The target is a DUF3515 family protein from Propionibacteriaceae, possibly a single domain of it.

Target sequence: MRPGVLATTMALLVAGFSGGCSAGPPTLAQPSPSGAVASQCASVMTALPQQVMGQGERVVTGNIATWGQARISLRCGVEQPAGLDRTSPCDELNGIGWFSEEPGTALDEAWRFTTIGRTGFIEVVVTEDLEPAGDALMDLSAAVAKMALVTPCA

Starting minibinder sequence: QRRLSRRPAPSAAARFRLQAAQHRFENGDSLAELERLGERMIEEDPENAEGYRREMERLRAAQR

The predicted pose of the binder on its target:
Amino acid sequence: MRPGVLATTMALLVAGFSGGCSAGPPTLAQPSPSGAVASQCASVMTALPQQVMGQGERVVTGNIATWGQARISLRCGVEQPAGLDRTSPCDELNGIGWFSEEPGTALDEAWRFTTIGRTGFIEVVVTEDLEPAGDALMDLSAAVAKMALVTPCA
Amino acid sequence: QRRLSRRPAPSAAARFRLQAAQHRFENGDSLAELERLGERMIEEDPENAEGYRREMERLRAAQR
């Protein structure tokens, strides 16, 4: 038996400040681009229109924007979507190529569109009840074009 | 009034692609490019082939 083992514990400074965890909406994770993609996302987010398909109350938080209480959303600097490969169709509107995922595939009741051939990926989500969904992409085209084109749609 | 077969509404994907084709036509894409787009849409989505052919015929006629 050892008498009197020194129970000296480390004096840890307990900083009582939890850094604010900014969680976006449950379905909208904040992208974390770096380098040129981050710089171009800043330009994209600054150029966003106040309305998309007549949906107002644009809300911008970091690299996320929503319109119409998130009936339309944009995320700048997302990762490549899992379904995108070299054989995927490229749907072009206003000179911007999109990988288009119809309702009932990636999302239940919404389109998911992701840019093709640009420095980084921009995701746009349009709920199924907003038709035609391409109007959202046309309204967003000028802002999305701030993400530089590298490879045009074929 | 002509007798037309009743057709089901196009799928969401078909409606989007028809919108994209019309937009490219309005922005002055060549007829050759629109014809290739139409053939690709038919190849990728044969269930909507008649709708794509009808739209391409309409766009071709509008070029005049």
């Amino acid at each position: 038996m050892r008498p009197g083992v020194l129970a000296t514990t480390m004096a840890l400074l307990v900083a009582g400040f939890s850094g604010g965890c900014s969680a976006g909406p449950p379905t909208l994770a904040q992208p974390s681009p770096s380098g040129a993609v981050a710089s171009q996302c800043a330009s994209v987010m600054t150029a966003l229109p106040q309305q998309v398909m007549g949906q107002g109350e644009r809300v911008v938080t970091g690299n996320i924007a929503t319109w119409g209480q998130a009936r339309i959303s944009l995320r700048c600097g997302v990762e490549q979507p899992a379904g995108l490969d070299r054989t995927s169709p490229c749907d072009e509107l206003n000179g911007i190529g999109w990988f288009s995922e119809e309702p009932g595939t990636a999302l239940d009741e919404a389109w998911r569109f992701t840019t093709i051939g640009r420095t980084g990926f921009i995701e746009v989500v349009v709920t199924e009840d907003l038709e035609p969904a391409g109007d959202a992409l046309m309204d967003l085209s000028a802002a999305v074009a701030k993400m530089a084109l590298v490879t045009p749609c074929a | 009034q002509r007798r037309l077969s009743r057709r089901p509404a196009p799928s969401a994907a078909a409606r989007f692609r028809l919108q994209a084709a019309q937009h490219r036509f309005e922005n002055g894409d060549s007829l050759a490019e629109l014809e290739r787009l139409g053939e690709r849409m038919i190849e990728e989505d044969p269930e909507n082939a008649e709708g794509y052919r009808r739209e391409m015929e309409r766009l071709r006629a509008a070029q005049r």

Every structure and every binding outcome described here is a computational prediction, and none has been measured.

## Round 1

The variant carrying F16W, Q19I and R24M in the binder's second helix and E44F in its third shows a loss of predicted affinity against the starting design. The mutations enlarge an aromatic ring and replace polar or charged side chains with hydrophobic ones. Neither design can be placed on the target with confidence, so there are no contacts to explain the loss. The starting design remains the running best.

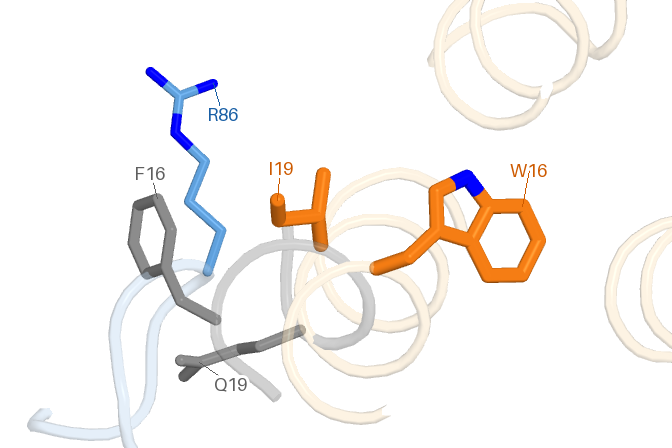
F16W and Q19I near target R86, with the old binder laid onto the new pose, old side chains in gray, new ones in orange and target residues in blue. Dashes in these pictures mark polar contacts in a single prediction; the text follows the consensus of the predictions, so the two can differ.

## Round 2

F16V, on its own, seems to hurt predicted binding. It replaces a large aromatic side chain in the second helix with a small, branched one that is generally less comfortable in a helix. Lost surface or a weaker helix could be responsible, but the binding position is uncertain both before and after. F16 stays.

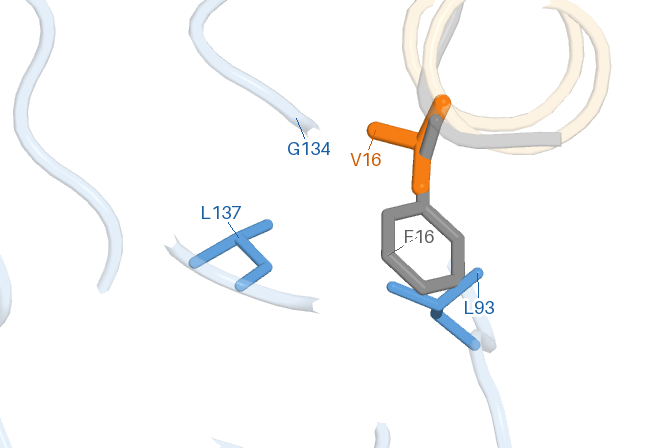
F16V with target L93, G134 and L137, the old binder laid onto the new pose.

## Round 3

In the A12S variant, modelled recognition of the target is poorer. The mutation adds a hydroxyl early in the second helix, and serine supports a helix less well than alanine. With no reliable placement for either design, the cause remains open. The starting design is still the running best.

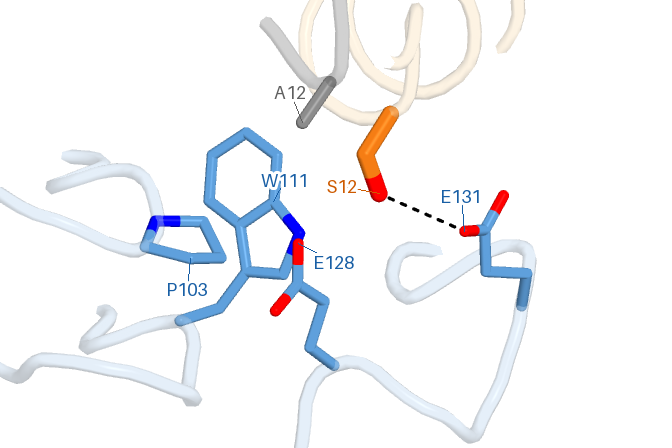
A12S with target P103, W111, E128 and E131.

## Round 4

With A21L, H23N, E44L and N48D, the predicted affinity of the binder for the target rises sharply. The binder now settles into a well-defined position, with its second helix lying across a site made of target strands, a helix and nearby loops.

Two of the new residues touch the target. Binder N23, in the second helix, rests against target L93 and M138 and hydrogen bonds to both the backbone and the side chain of target N94. A small amide suits such a spot, since it can donate and accept hydrogen bonds while fitting beside nonpolar neighbors. Binder L44, in the third helix, leans on target P89, whose ring is a more natural partner for leucine than for glutamate. L21 in the second helix and D48 in a loop make no lasting contact with the target.

N23 and L44 are the likeliest sources of the gain, but the mutations arrive together and none can be credited separately. All four are carried forward in the new running best.

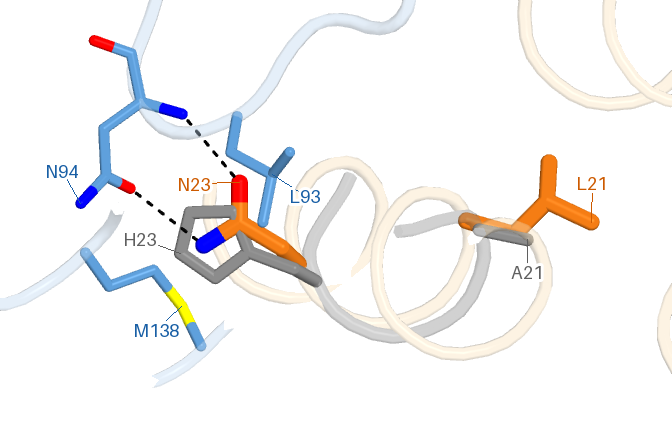
H23N and A21L with target L93, N94 and M138.

## Round 5

For the variant with R15Q, Q22N, L44E and A62E, predicted affinity relative to the running best falls steeply. The model no longer finds a dependable way to dock it.

In the running best, binder R15 forms a salt bridge with target E131, which neutral glutamine cannot reproduce. L44E puts a charge back where leucine meets target P89. Binder Q22 in the second helix and A62 in the fourth have no consistent target partners. The changes at 15 and 44 are therefore the more plausible causes, though their shares cannot be separated. The round 4 design is retained.

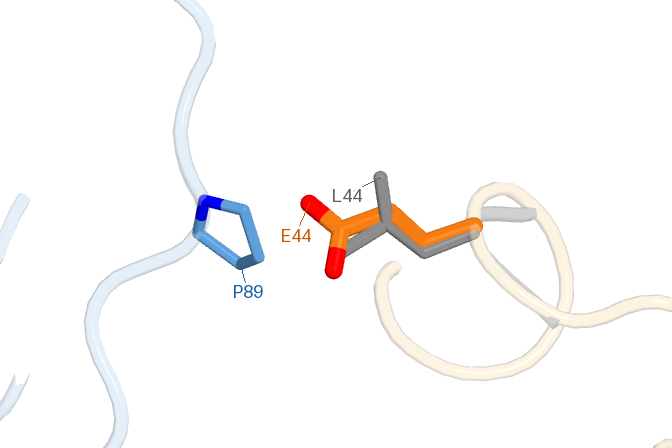
L44E beside target P89, with the variant laid onto the earlier design's pose.

## Round 6

The P8G variant shows a gain in predicted affinity. Position 8 lies in the binder loop leading into the second helix, and neither proline nor glycine there holds a contact with the target. The new contact appears further along, where binder R24 now lies against target E92.

Replacing a rigid proline with a flexible glycine may let the helix settle a little differently, although the contacts do not establish that link. P8G joins the running best.

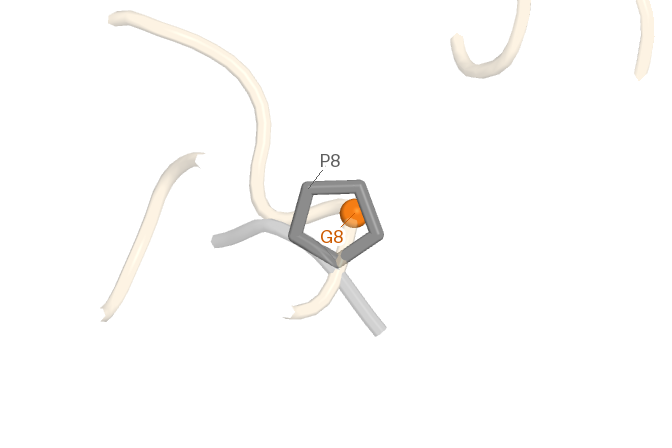
P8G, with no target residue close enough to be drawn.

## Round 7

The combination of R15K, N23Q, R40P and L44I seems to hurt predicted binding badly. The variant has no trustworthy placement, even though most of its mutations look conservative.

Lysine keeps the charge that binder R15 offers target E131, but has less reach and fewer hydrogen bond donors. Glutamine keeps the amide of binder N23 but moves it one carbon further out, which could spoil the fit to target N94. Isoleucine changes the shape presented to target P89. R40 is not a regular contact, yet a proline there is likely to disturb the third helix, which carries L44. That alone might account for the loss, so the round says little about each conservative swap. None is kept.

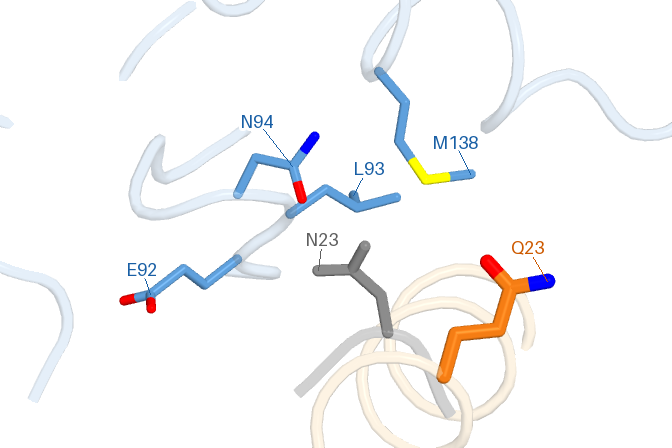
N23Q with target E92, L93, N94 and M138, the variant laid onto the earlier design's pose.

## Round 8

In the G51D variant, predicted recognition of the target is much poorer. Binder G51 sits in the fourth helix and has no persistent contact with the target, yet with aspartate there the docking becomes uncertain.

The interface contacts do not explain this. Perhaps the binder's fold has no room for a charged side chain at this point, or the extra negative charge is unwelcome near an acidic target site. G51 is retained.

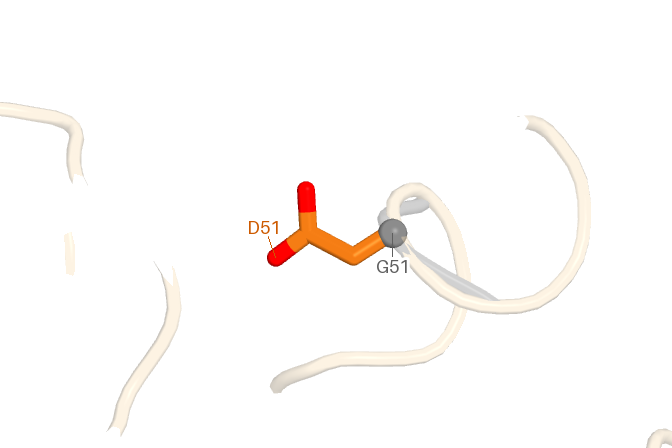
G51D, with the variant laid onto the earlier design's pose and no target residue close enough to be drawn.

## Round 9

With A12E, F16V, Q19D and N23R, the computed affinity of the binder for the target falls a long way. All four positions face the target in the running best, and the variant cannot be positioned reliably.

Binder F16 nestles among target D91, L93, S100, W111 and F113 on the strands and G134 and L137 on the helix. Valine is probably too small to fill this largely hydrophobic pocket. Binder Q19 lies against target P132 and G134, hydrogen bonding to the G134 backbone and to D135. Aspartate is shorter and would bring like charges together. A12E adds another acid where alanine touches target W111, and N23R puts a long cation in place of the compact partner of target N94. Any of these could contribute, and the running best is unchanged.

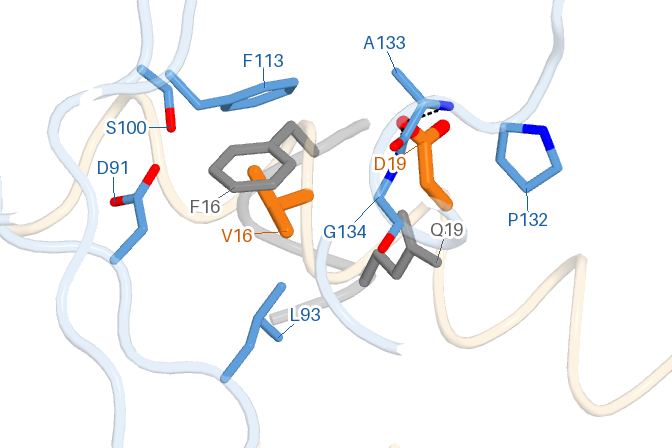
F16V and Q19D with target D91, L93, S100, F113, P132, A133 and G134.

## Round 10

For the variant with A12V, Q19R and N23L, modelled affinity drops far below that of the running best. No convincing complex emerges.

Leucine at binder position 23 could still meet target L93 and M138, but its side chain cannot hydrogen bond to N94. Arginine at 19 might seem a match for target D135, though it may be too long to keep glutamine's close approach to the G134 backbone. Valine adds bulk where binder A12 meets target W111. The result is consistent with a need for well-fitted amides at 19 and 23, without isolating either. The mutations are dropped.

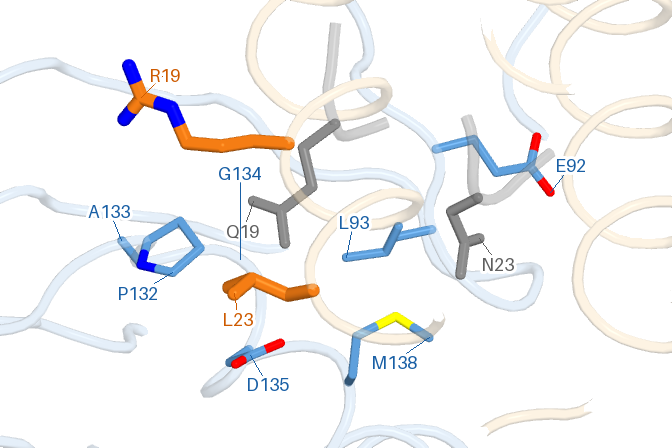
Q19R and N23L with target E92, L93, P132, A133, G134, D135 and M138.

## Round 11

The variant combining L21I, N23F and N27H suffers a large loss of predicted affinity. Its position on the target is unresolved.

In the running best, binder N23 and N27 sit one helical turn apart and both hydrogen bond to target N94. Phenylalanine cannot make those side-chain bonds, and histidine offers its polar atoms in a different geometry. Binder L21 has no stable target contact, so disruption around N94 is the simplest reading. Both asparagines stay, as does L21.

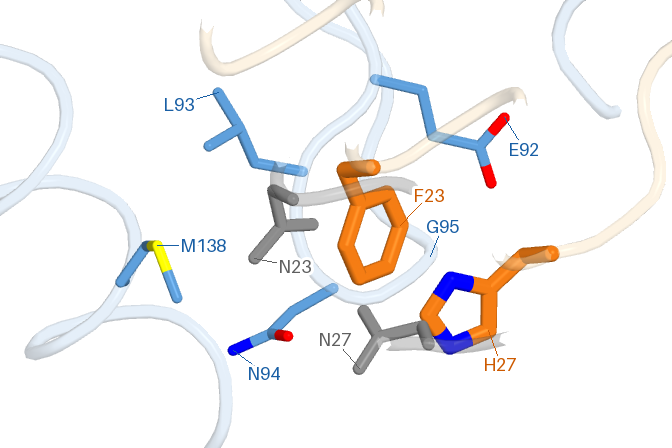
N23F and N27H with target E92, L93, N94, G95 and M138.

## Round 12

Together, R17V, Q19E and L44F appear to do serious harm to predicted binding. The model loses its clear placement of the binder.

Binder R17 lies along target D91 and forms a salt bridge with it, which valine has neither the length nor the charge to do. Q19E preserves size but turns an amide that can donate hydrogen bonds into an acid facing target D135. L44F puts a larger, flatter group against target P89. Poorer charge matching is a plausible explanation, with crowding at 44 also possible. The running best stands.

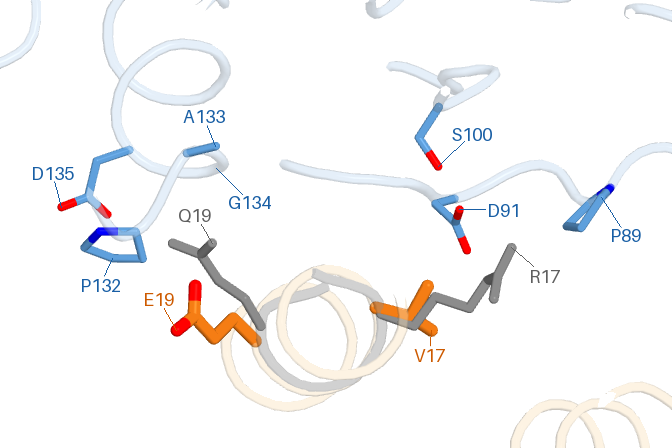
Q19E and R17V with target P89, D91, S100, P132, A133, G134 and D135, the variant laid onto the earlier design's pose.

## Round 13

In the variant with F16W, A20G, N23D and N27S, recognition of the target is predicted to be far poorer. Again the binding position is uncertain.

Tryptophan may be too large for the pocket that holds binder F16. A20G removes the methyl group touching target L93 and tends to loosen a helix. Aspartate at 23 keeps asparagine's shape but loses its hydrogen bond donor, while serine at 27 may fall short of target N94. With so much of the contact face altered, no single cause can be assigned, and nothing is carried forward.

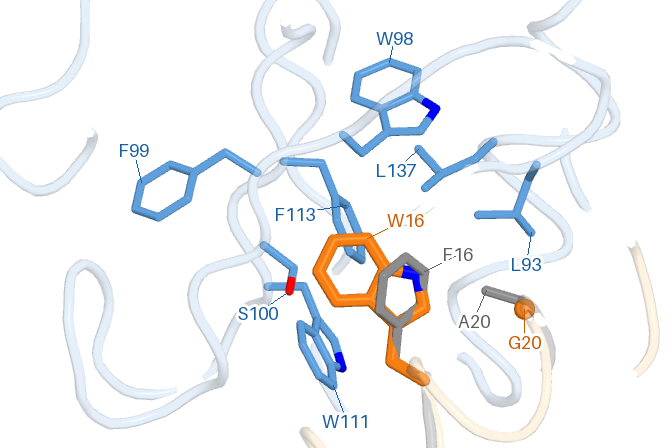
F16W and A20G with target L93, W98, F99, S100, W111, F113 and L137, the variant laid onto the earlier design's pose.

## Round 14

With R15M alone, the expected affinity of the binder for the target falls sharply. Methionine is long and favors helices, but it has no charge to pair with target E131, and the variant no longer docks convincingly.

This single mutation shows that the prediction depends on binder R15, most likely through its salt bridge. Rounds 5 and 7 fit that view. Since the lysine variant also carries other mutations, it remains unclear whether positive charge suffices or arginine's particular geometry is needed. R15 stays.

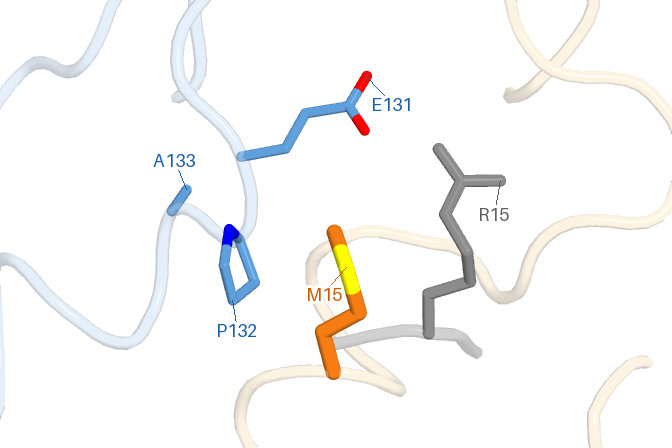
R15M with target E131, P132 and A133.

## Round 15

For the variant with F16L, R17I, A20G and R40Y, predicted affinity is far lower than for the running best. No dependable complex is found.

Leucine keeps binder position 16 hydrophobic but lacks the aromatic ring that meets target W111 and F113. Isoleucine at 17 cannot form the salt bridge to target D91, and glycine at 20 gives up the side-chain contact with target L93. R40Y alters a third-helix position with no regular target partner. Combined losses along the second helix probably explain the outcome, and the mutations are discarded.

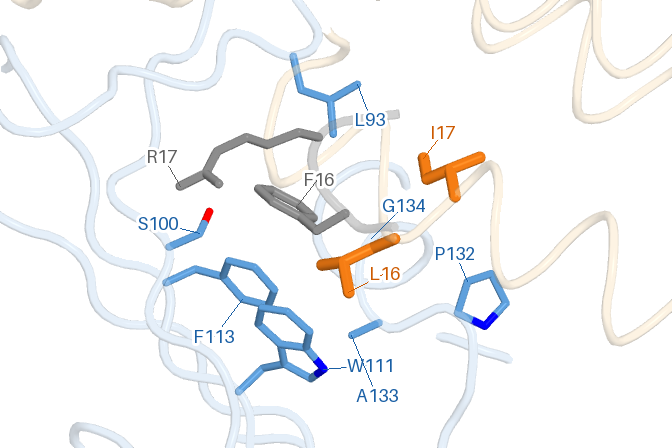
F16L and R17I with target L93, S100, W111, F113, P132, A133 and G134.

## Round 16

The variant carrying F16W, Q19Y and R36L shows a large loss of predicted affinity. It too lacks a clear position on the target.

Binder positions 16 and 19 both lie against target G134, so enlarging them together may hold the helix away from the surface. Tyrosine is also unlikely to reproduce glutamine's hydrogen bonds to G134 and D135. Binder R36, in the third helix, only grazes target A154 and is a weaker suspect. The round 6 design remains the running best.

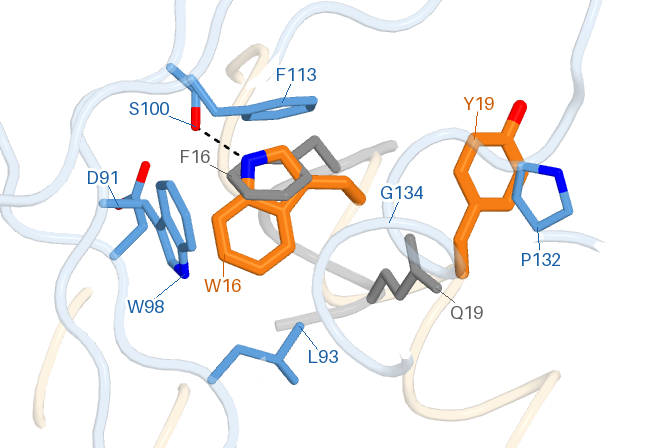
F16W and Q19Y with target D91, L93, W98, S100, F113, P132 and G134.

## Round 17

The set R6G, L18I and D29A seems to help predicted binding. These positions lie in the binder's first helix, its second helix and the following loop, respectively, and none keeps a contact with the target before or after.

The interface shifts elsewhere. Binder R24 now forms a salt bridge with target E92, while binder A12 loses its contact with target W111 and the backbone of binder A13 loses a hydrogen bond to target E102. The helix may be seated slightly differently, with the new charge pair outweighing those losses, but the effect cannot be traced to one mutation. All three are kept.

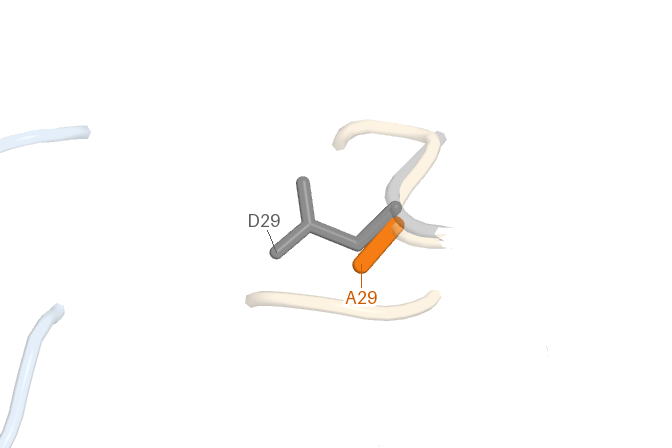
D29A, with no target residue close enough to be drawn.

## What the target wants from a binder

The round 17 design is the best overall, with a confidently modelled interface and predicted binding far better than that of the start. It carries R6G, P8G, L18I, A21L, H23N, D29A, E44L and N48D.

Final minibinder sequence: QRRLSGRGAPSAAARFRIQALQNRFENGASLAELERLGERMIELDPEDAEGYRREMERLRAAQR

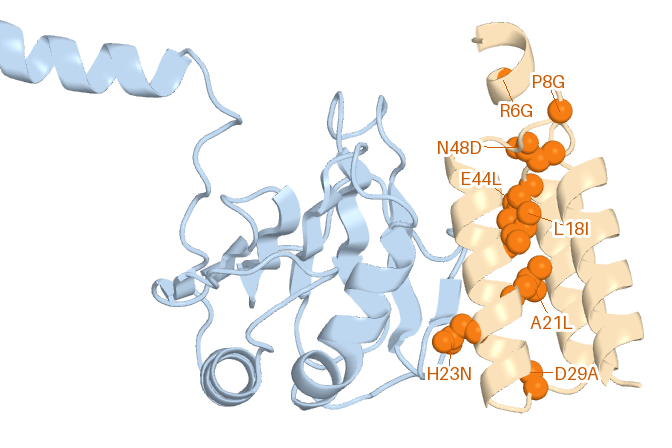
The whole final complex, with the target in pale blue, the binder in pale orange and the side chains that differ from the start as orange spheres.

The predictions favor one helix that presents a hydrophobic anchor surrounded by polar partners. The anchor is binder F16, in the pocket lined by target L93, W111, F113 and L137. Phenylalanine appears to be the best fit, since every variant with valine, leucine or tryptophan there fares worse. Nearby, the small binder A20 meets target L93, and L44 from the third helix adds a nonpolar contact with target P89.

Around the anchor, the models favor arginines opposite the target's acids: binder R15 with E131, R17 with D91 and R24 with E92. R15 has the most direct support. They also favor neutral amides, with binder Q19 hydrogen bonding to target G134 and D135 while touching P132 and M138, and binder N23 and N27 both engaging target N94. Most of these preferences come from combined mutations and are less certain individually.

The predictions argue against removing those positive charges, resizing the anchor, or replacing the amides with charged or hydrophobic groups. Proline within the third helix is suspect, and aspartate at binder position 51 is strongly disfavored despite lying outside the contact face. Once the interface is in place, the predicted gains come from leaving its side chains alone and varying positions that do not touch the target, such as the loop ahead of the binding helix.